Scientist: The target is a DUF7739 domain-containing protein from Streptomyces: MGFSISHGVAGTRSALTISNLGNQLAHVLAANEWREIKYLFGGQFSDIVTIPPQEAFRIGDLLHQAADHRLMDPSWGILAREIGDAARMAGASGQNWTWS

The starting design is a 90-residue minibinder: DNYPDLDGLDDTEIVVLILRAANAGESYDEMSEEVRRAILAALRRMSRAERERLGREAAEHFRELREDGIISDEAHRLALRILRRVLRAA

This is the structural model for those sequences.
């Protein structure tokens, strides 16, 4: 089962890929940062998620921050940045960010 | 092969390195000497109050990661042991 991520070039990603990215994010983000995003990356099959633009921009910033950590695995960092770009594009355009 | 320069670790990086050792099943004594030294150097630059705050926040973070299924029970126990040892050694 997969998630289709609106905006940018993040596209459709498998639930397993998202769950594995979540594990990587949890290991490089501060505790409060992980709490903000684990509802997306904490890994169960879920309904469509709709995220307001301001929250999407914040999540995008956190994903970019994680991608830039010197201890982040580079290949997972690339994915984090792609998804973060999508979130920031939704936020910057004043549009909701959706996972479906 | 590409080991990052470990000088000047911040709080998050200290926690990341403890978790990596714990996930690998390494005790404080088994972890890389380079990593252990980098953690201790960073902790020694902190005041006692700052180290105590880091200890409480890291322990809570480890508990949350275990509850979220990010780390195993064994990794959780090891991470706490390593955390206590580095704080005591600093």
């Amino acid at each position: 089962m997969g998630f289709s991520i609106s905006h940018g070039v993040a596209g459709t990603r498998s639930a397993l890929t998202i769950s594995n990215l979540g594990n990587q994010l949890a290991h490089v983000l501060a505790a409060n940062e992980w709490r903000e995003i684990k509802y997306l990356f904490g890994g169960q099959f879920s309904d469509i998620v709709t995220i307001p633009p301001q929250e999407a921009f914040r999540i995008g910033d956190l994903l970019h921050q994680a991608a830039d950590h010197r201890l982040m695995d580079p290949s997972w960092g690339i994915l984090a940045r792609e998804i973060g770009d999508a979130a920031r594009m939704a936020g910057a355009s004043g549009q909701n960010w959706t996972w479906s | 092969d590409n080991y990052p320069d470990l000088d000047g670790l911040d709080d998050t990086e200290i926690v990341v390195l403890i978790l990596r050792a714990a996930n690998a099943g390494e005790s404080y004594d088994e972890m890389s000497e380079e990593v252990r030294r980098a953690i201790l150097a960073a902790l020694r630059r902190m005041s006692r109050a700052e180290r105590e705050r880091l200890g409480r926040e890291a322990a809570e973070h480890f508990r949350e990661l275990r509850e979220d299924g990010i780390i195993s029970d064994e990794a959780h126990r090891l991470a706490l042991r390593i955390l206590r040892r580095v704080l005591r050694a600093a």

Where do they meet?

Colleague: The binder's opening loop and helix 1 lie against target His27, Val28, Arg70 and Leu71. Helix 3 and the following loop meet target Asn23, Ala26, Ala31, Trp34, Arg35 and Lys38. Every structure and binding outcome here comes from computation rather than experiment.

Scientist: Call the best design so far the parent. The first trial substitutes binder His61, which touches target Ala31, and Ile70, which rests on target Asn23, Ala26 and Trp34. Does the H61Y, I70T variant hold on more tightly?

Colleague: Seemingly not; its predicted grip loosens greatly. No reliable pose emerges. Threonine may cover that patch poorly, but tyrosine could share the blame.

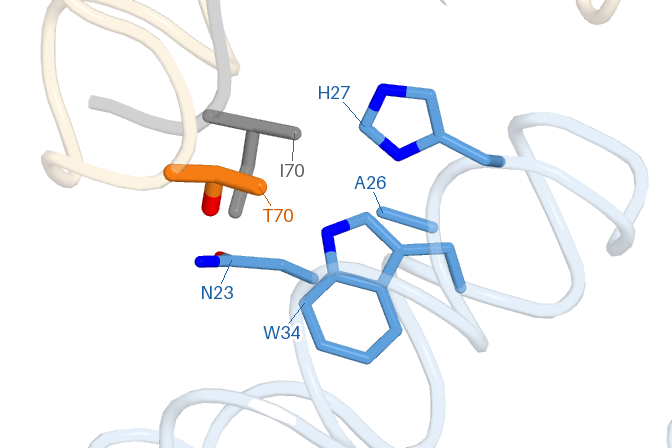
I70T beside target Asn23, Ala26 and Trp34, with the old side chain gray, the new one orange and target residues blue. Only one of the repeated predictions is pictured each time, with dashes for its possible hydrogen bonds; the text follows the consensus of the predictions, so the two can differ.

Scientist: Binder Arg20 packs against target Leu71 and hydrogen-bonds to its backbone. Binder Leu65 grazes target Ala26 and Trp34, while Asp68 bonds to target Trp34 and Lys38. Should R20T, L65P and D68G together be avoided?

Colleague: Yes, predicted binding drops sharply, leaving the pose uncertain. The side-chain bonds probably go, and proline may disrupt helix 3.

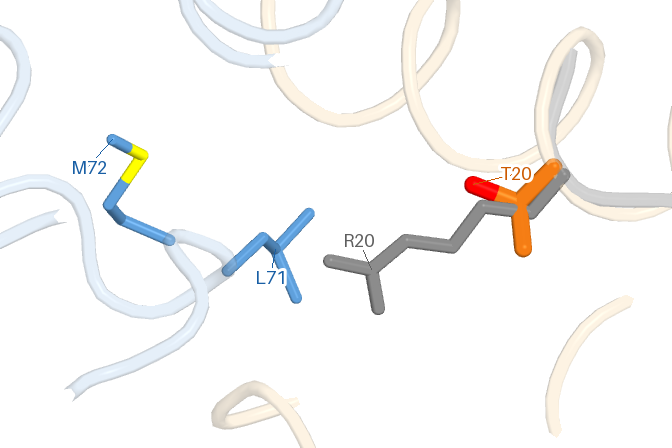
R20T laid onto the parent's pose, near target Leu71 and Met72.

Scientist: Binder Asp5 bonds through its backbone to target Arg70, and binder Thr12 brushes target Val28, Leu29 and Ala30. Do D5F and T12F reduce the hold?

Colleague: Yes, the modelled hold is greatly reduced. The binder cannot be placed confidently; perhaps a ring is too bulky at position 12.

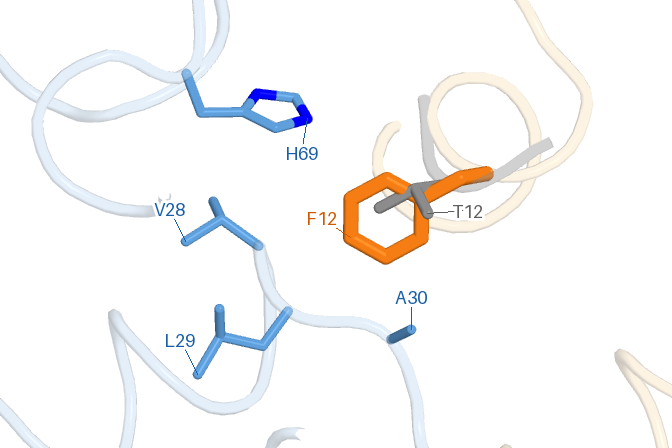
T12F near target Val28, Leu29, Ala30 and His69.

Scientist: Binder Leu9 just reaches target Arg70, and binder Glu64 forms a salt bridge with target Arg35. Would L9W with E64W count as affinity-maturing?

Colleague: No, predicted affinity erodes severely. With no dependable pose, added bulk and the lost charge pair are only suspects.

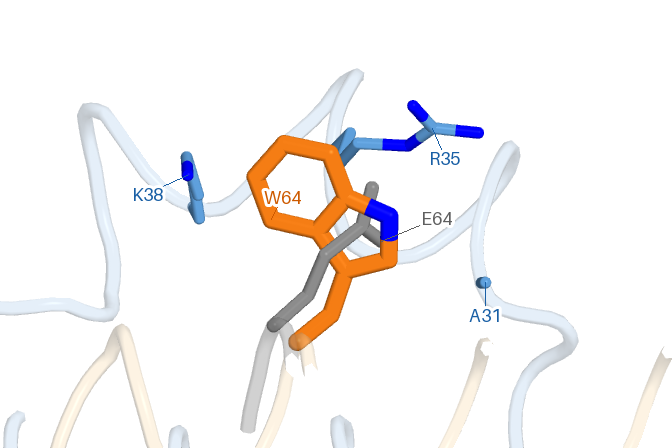
E64W near target Ala31, Arg35 and Lys38.

Scientist: Binder loop residues Asp1 and Asp10 make no lasting target contact. Give me a call on D1S with D10E: keep, cut, or indifferent?

Colleague: Keep; predicted binding improves, and this becomes the parent. Neither new residue engages the target steadily. Binder Thr12 gains a hydrogen bond to target His69 and Leu65 settles against target Ala26, while Arg20 stops packing against target Leu71. The benefit looks indirect.

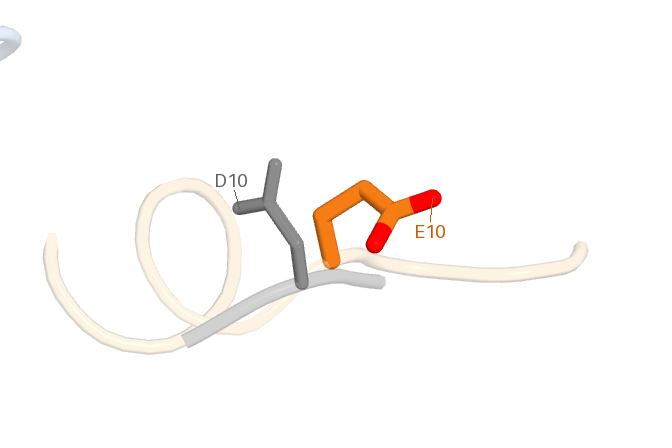
D10E, with no target residue close enough to draw.

Scientist: Binder Asp5 bonds to target Arg70, which binder Gly8 skims, and Glu64 now pairs with target Arg35 and Lys38. What happens with D5E, G8W and E64Y?

Colleague: Computed binding decreases. Both loop contacts persist, and Tyr64 lies against target Ala31 and Arg35. Binder Glu67 and Asp68 pair with that arginine instead, but Ile70 loses its backbone bond to target Asn23. The replacement bridges may not compensate fully.

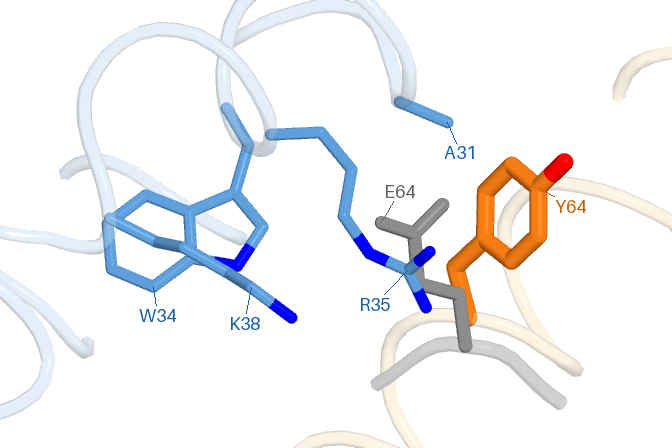
E64Y near target Ala31, Trp34, Arg35 and Lys38.

Scientist: Binder Ile70 makes that backbone bond while covering target Ala26 and Trp34. Does I70K alone grip more tightly?

Colleague: Seemingly not; the modelled grip loosens. Lysine keeps the packing partners, reaches target Gly22, and hydrogen-bonds to target Asn23, His27 and Gly42. However, binder Thr12 and Asn23 lose their bonds to target His69 and His27. Those losses, or partly burying a charge, may outweigh the gains.

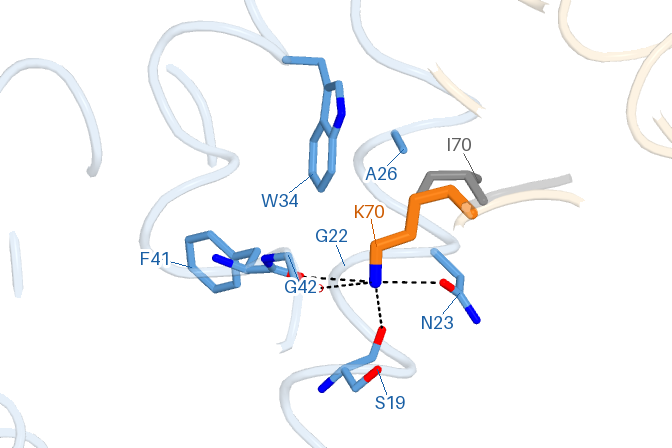
I70K among target Gly22, Asn23, Ala26, Trp34 and Gly42.

Scientist: Binder Glu64 and Asp68 pair with the target's Arg35 and Lys38 patch, and Ile70 sits against target Trp34. Should the combination E64D, D68V and I70L be avoided?

Colleague: Yes, expected binding falls steeply, with no trustworthy pose. Shortening one acid and removing the other plausibly undermines the salt bridges, though leucine may contribute.

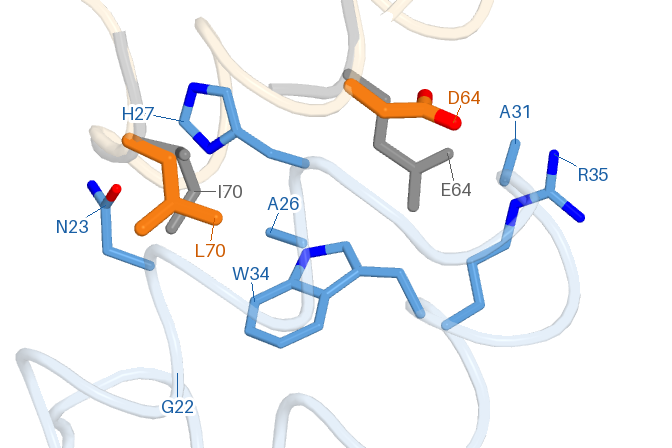
I70L and E64D laid onto the parent's pose, near target Asn23, Ala26, Trp34 and Arg35.

Scientist: Binder Thr12 bonds to target His69, and binder Asp68 to target Trp34 and Lys38. Do T12N and D68P weaken the hold?

Colleague: Yes, the predicted hold is reduced. Asn12 keeps its bond, adds one to target Val28's backbone and touches target Ala30. Pro68 makes no stable contact, and binder Leu65's packing and Ile70's backbone bond disappear. Losses around helix 3 probably dominate.

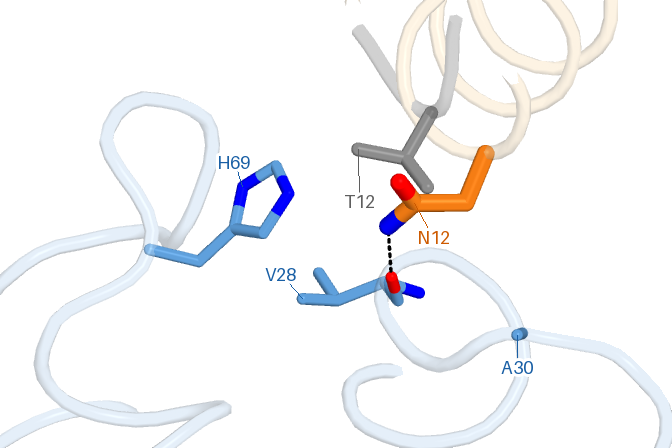
T12N beside target Val28, Ala30 and His69.

Scientist: Binder Glu13 pairs with target Arg70, Val16 touches target Val28 and Leu71, and Ile70 covers target Ala26 and Trp34. Would E13Q, V16I and I70Y mature affinity?

Colleague: No, computed affinity erodes badly, and the pose is unresolved. A lost charge and two enlarged side chains are all possible causes.

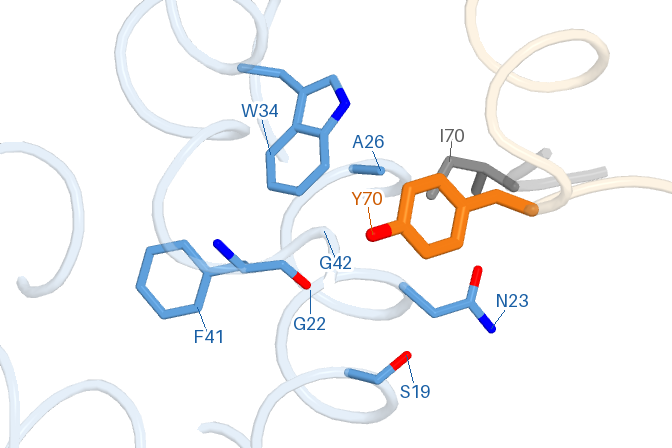
I70Y near target Asn23, Ala26, Trp34 and Phe41.

Scientist: Binder Leu19, in helix 1, leans on target His27. Is L19H one to keep, cut, or shrug at?

Colleague: Cut; predicted binding is far worse, with no convincing pose. This lone substitution suggests the position needs a nonpolar surface that histidine supplies poorly.

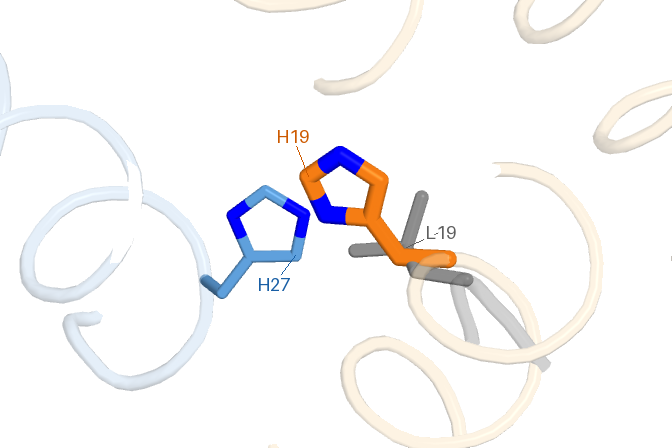
L19H beside target His27.

Scientist: Binder Glu13 pairs with target Arg70, binder Asn23 hydrogen-bonds to target His27, and binder His61 meets target Ala31. What happens with E13Q, N23L and H61N?

Colleague: Modelled binding decreases greatly, and no placement is reliable. Removing a salt bridge and a hydrogen bond together could explain it, though no substitution is isolated.

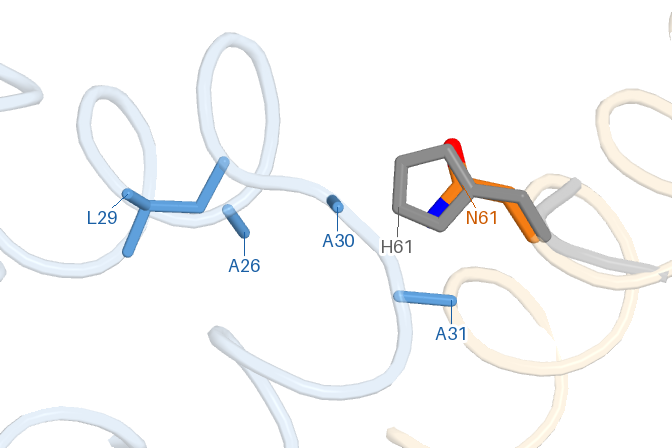
H61N laid onto the parent's pose, near target Ala26, Leu29, Ala30 and Ala31.

Scientist: Binder Asp7 bonds through its backbone to target Arg70, while Leu78 and Arg85 in binder helix 4 lack steady target contacts. Does the D7Q, L78I, R85A variant hold more tightly?

Colleague: Seemingly yes; predicted binding improves, making this the parent. Gln7 keeps the backbone bond, and binder Arg20 packs against target Leu71 again. The contacts don't reveal which substitution helps.

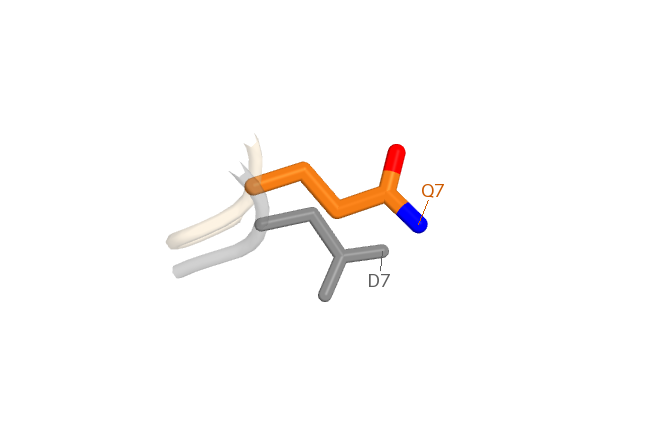
D7Q, with no target residue near enough to show.

Scientist: Binder Gln7 has that bond to target Arg70, and Leu65 rests on target Ala26. Should Q7W with L65V be avoided?

Colleague: Yes, computed binding drops. Trp7 only grazes the arginine, while Val65 still meets the alanine. Binder His61 and Glu64 gain bonds to target Ala26 and Lys38, but Ile70 leaves target Trp34. The lost contacts may matter more.

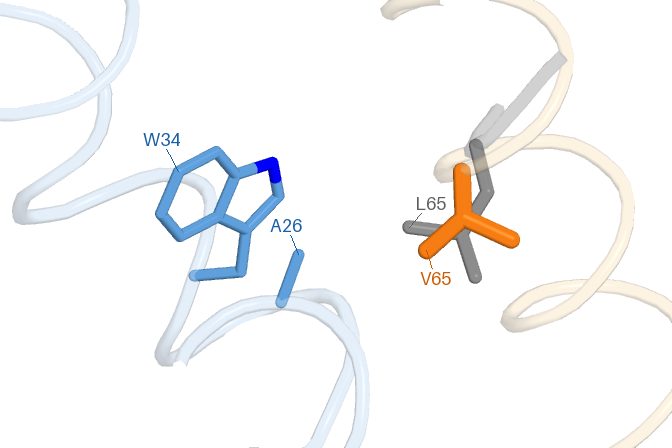
L65V beside target Ala26 and Trp34.

Scientist: Binder Glu13 and Glu64 pair with target Arg70 and Arg35, respectively, and His61 touches target Ala31. Do E13H, H61W and E64Y lessen the hold?

Colleague: Yes, the expected hold is much weaker, without a credible pose. Giving up salt bridges on both sides of the site is a likely cause.

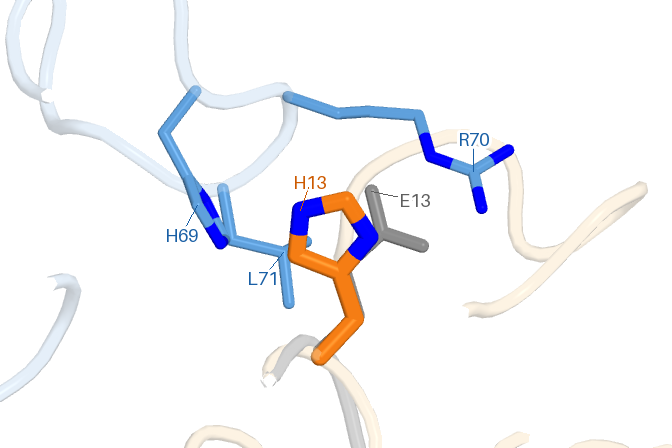
E13H laid onto the parent's pose, near target His69, Arg70 and Leu71.

Scientist: Binder Val16, in helix 1, sits against target Val28 and Leu71. Would V16A be considered affinity-maturing?

Colleague: Yes, predicted affinity rises greatly, and this becomes the parent. Ala16 touches only target Leu71. Binder Glu13 and Arg20 stop packing against that leucine, and Leu65 against target Ala26. Those losses don't explain the gain; perhaps the smaller side chain relieves crowding, and alanine also suits helices better than valine.

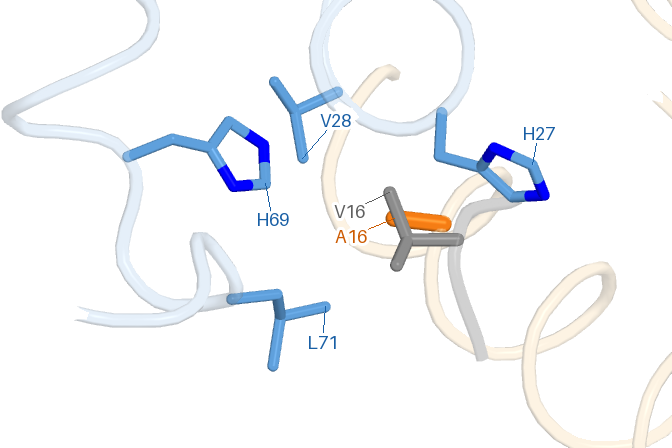
V16A near target His27, Val28, His69 and Leu71.

Scientist: Binder Leu6 brushes target Arg70, and Asp68 bonds to target Trp34 and Lys38. What happens to binding with L6E and D68Y?

Colleague: It is predicted to decrease sharply. Glu6 has no steady contact, and Tyr68 lies against target Lys38 and Gly42 without aspartate's bonds. Binder His61 and Glu64 gain contacts, but Asp5 and Gln7 lose their backbone bonds to target Arg70. Both regions probably suffer.

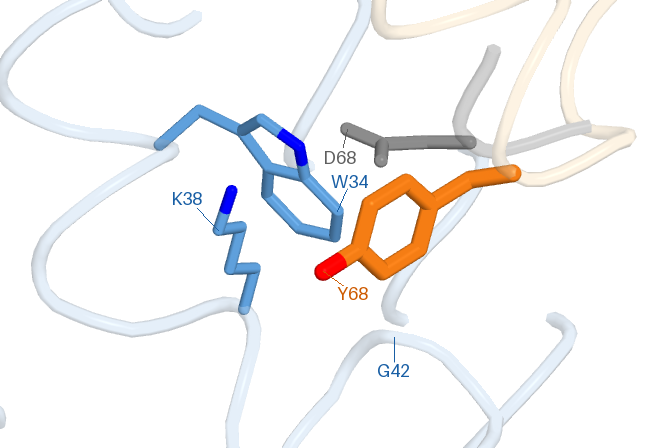
D68Y beside target Trp34, Lys38 and Gly42.

Scientist: Binder Pro4 touches target Arg70, while Ala41 and His76, in binder helices 2 and 4, have no lasting target contact. Your call on P4A, A41R and H76E: keep, cut, or indifferent?

Colleague: Indifferent; modelled binding is about flat, so the parent stays. None of the new residues engages the target steadily, suggesting that proline's contact is dispensable.

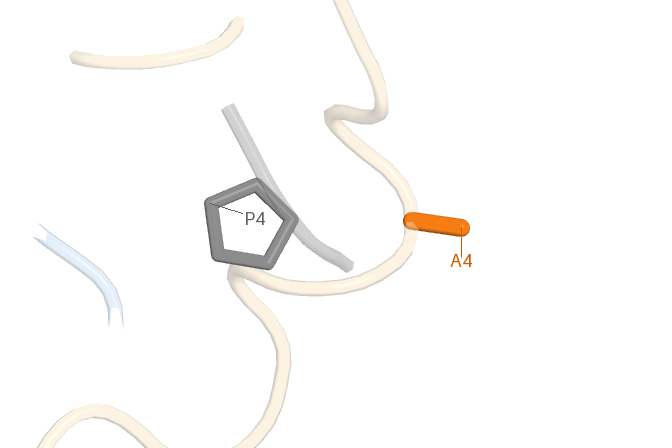
P4A, with the old binder laid onto the new pose and no target residue close enough to draw.

Scientist: Which design ranks best overall?

Colleague: The one carrying D1S, D7Q, D10E, V16A, L78I and R85A, predicted to bind far better than the start, with a confident interface: SNYPDLQGLEDTEIVALILRAANAGESYDEMSEEVRRAILAALRRMSRAERERLGREAAEHFRELREDGIISDEAHRIALRILRAVLRAA

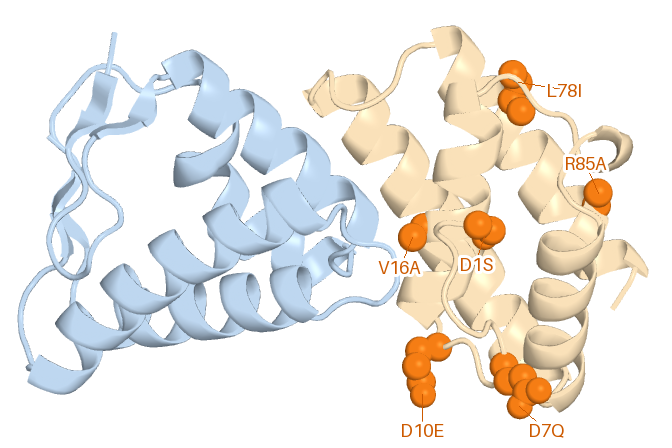
The final complex, with the target pale blue, the binder pale orange and side chains that differ from the start as orange spheres.

Scientist: So what does this target want from a binder?

Colleague: The predictions favor acids facing its positive charges: binder Glu13 at target Arg70, Glu64 at target Arg35, and Asp68 at target Lys38, with a hydrogen bond to target Trp34. Every trial replacing one fares worse, though always alongside other substitutions. Target Arg70 also takes backbone bonds from binder positions 5, 7 and 8.

Along helix 1, they favor small Ala16 beside Leu17 against target Leu71, and nonpolar Leu19 against target His27. Binder Thr12, Arg20 and Asn23 supply hydrogen bonds to target His69, Leu71 and His27, respectively. Across the site, binder His61 meets target Ala31, and hydrophobic Ile70 covers target Asn23, Ala26 and Trp34.

Single substitutions argue against histidine at binder position 19, lysine at 70 and valine at 16. Combined ones caution, less directly, against new aromatic bulk at the interface and proline in helix 3. Extra contacts alone are no guide to better predicted binding.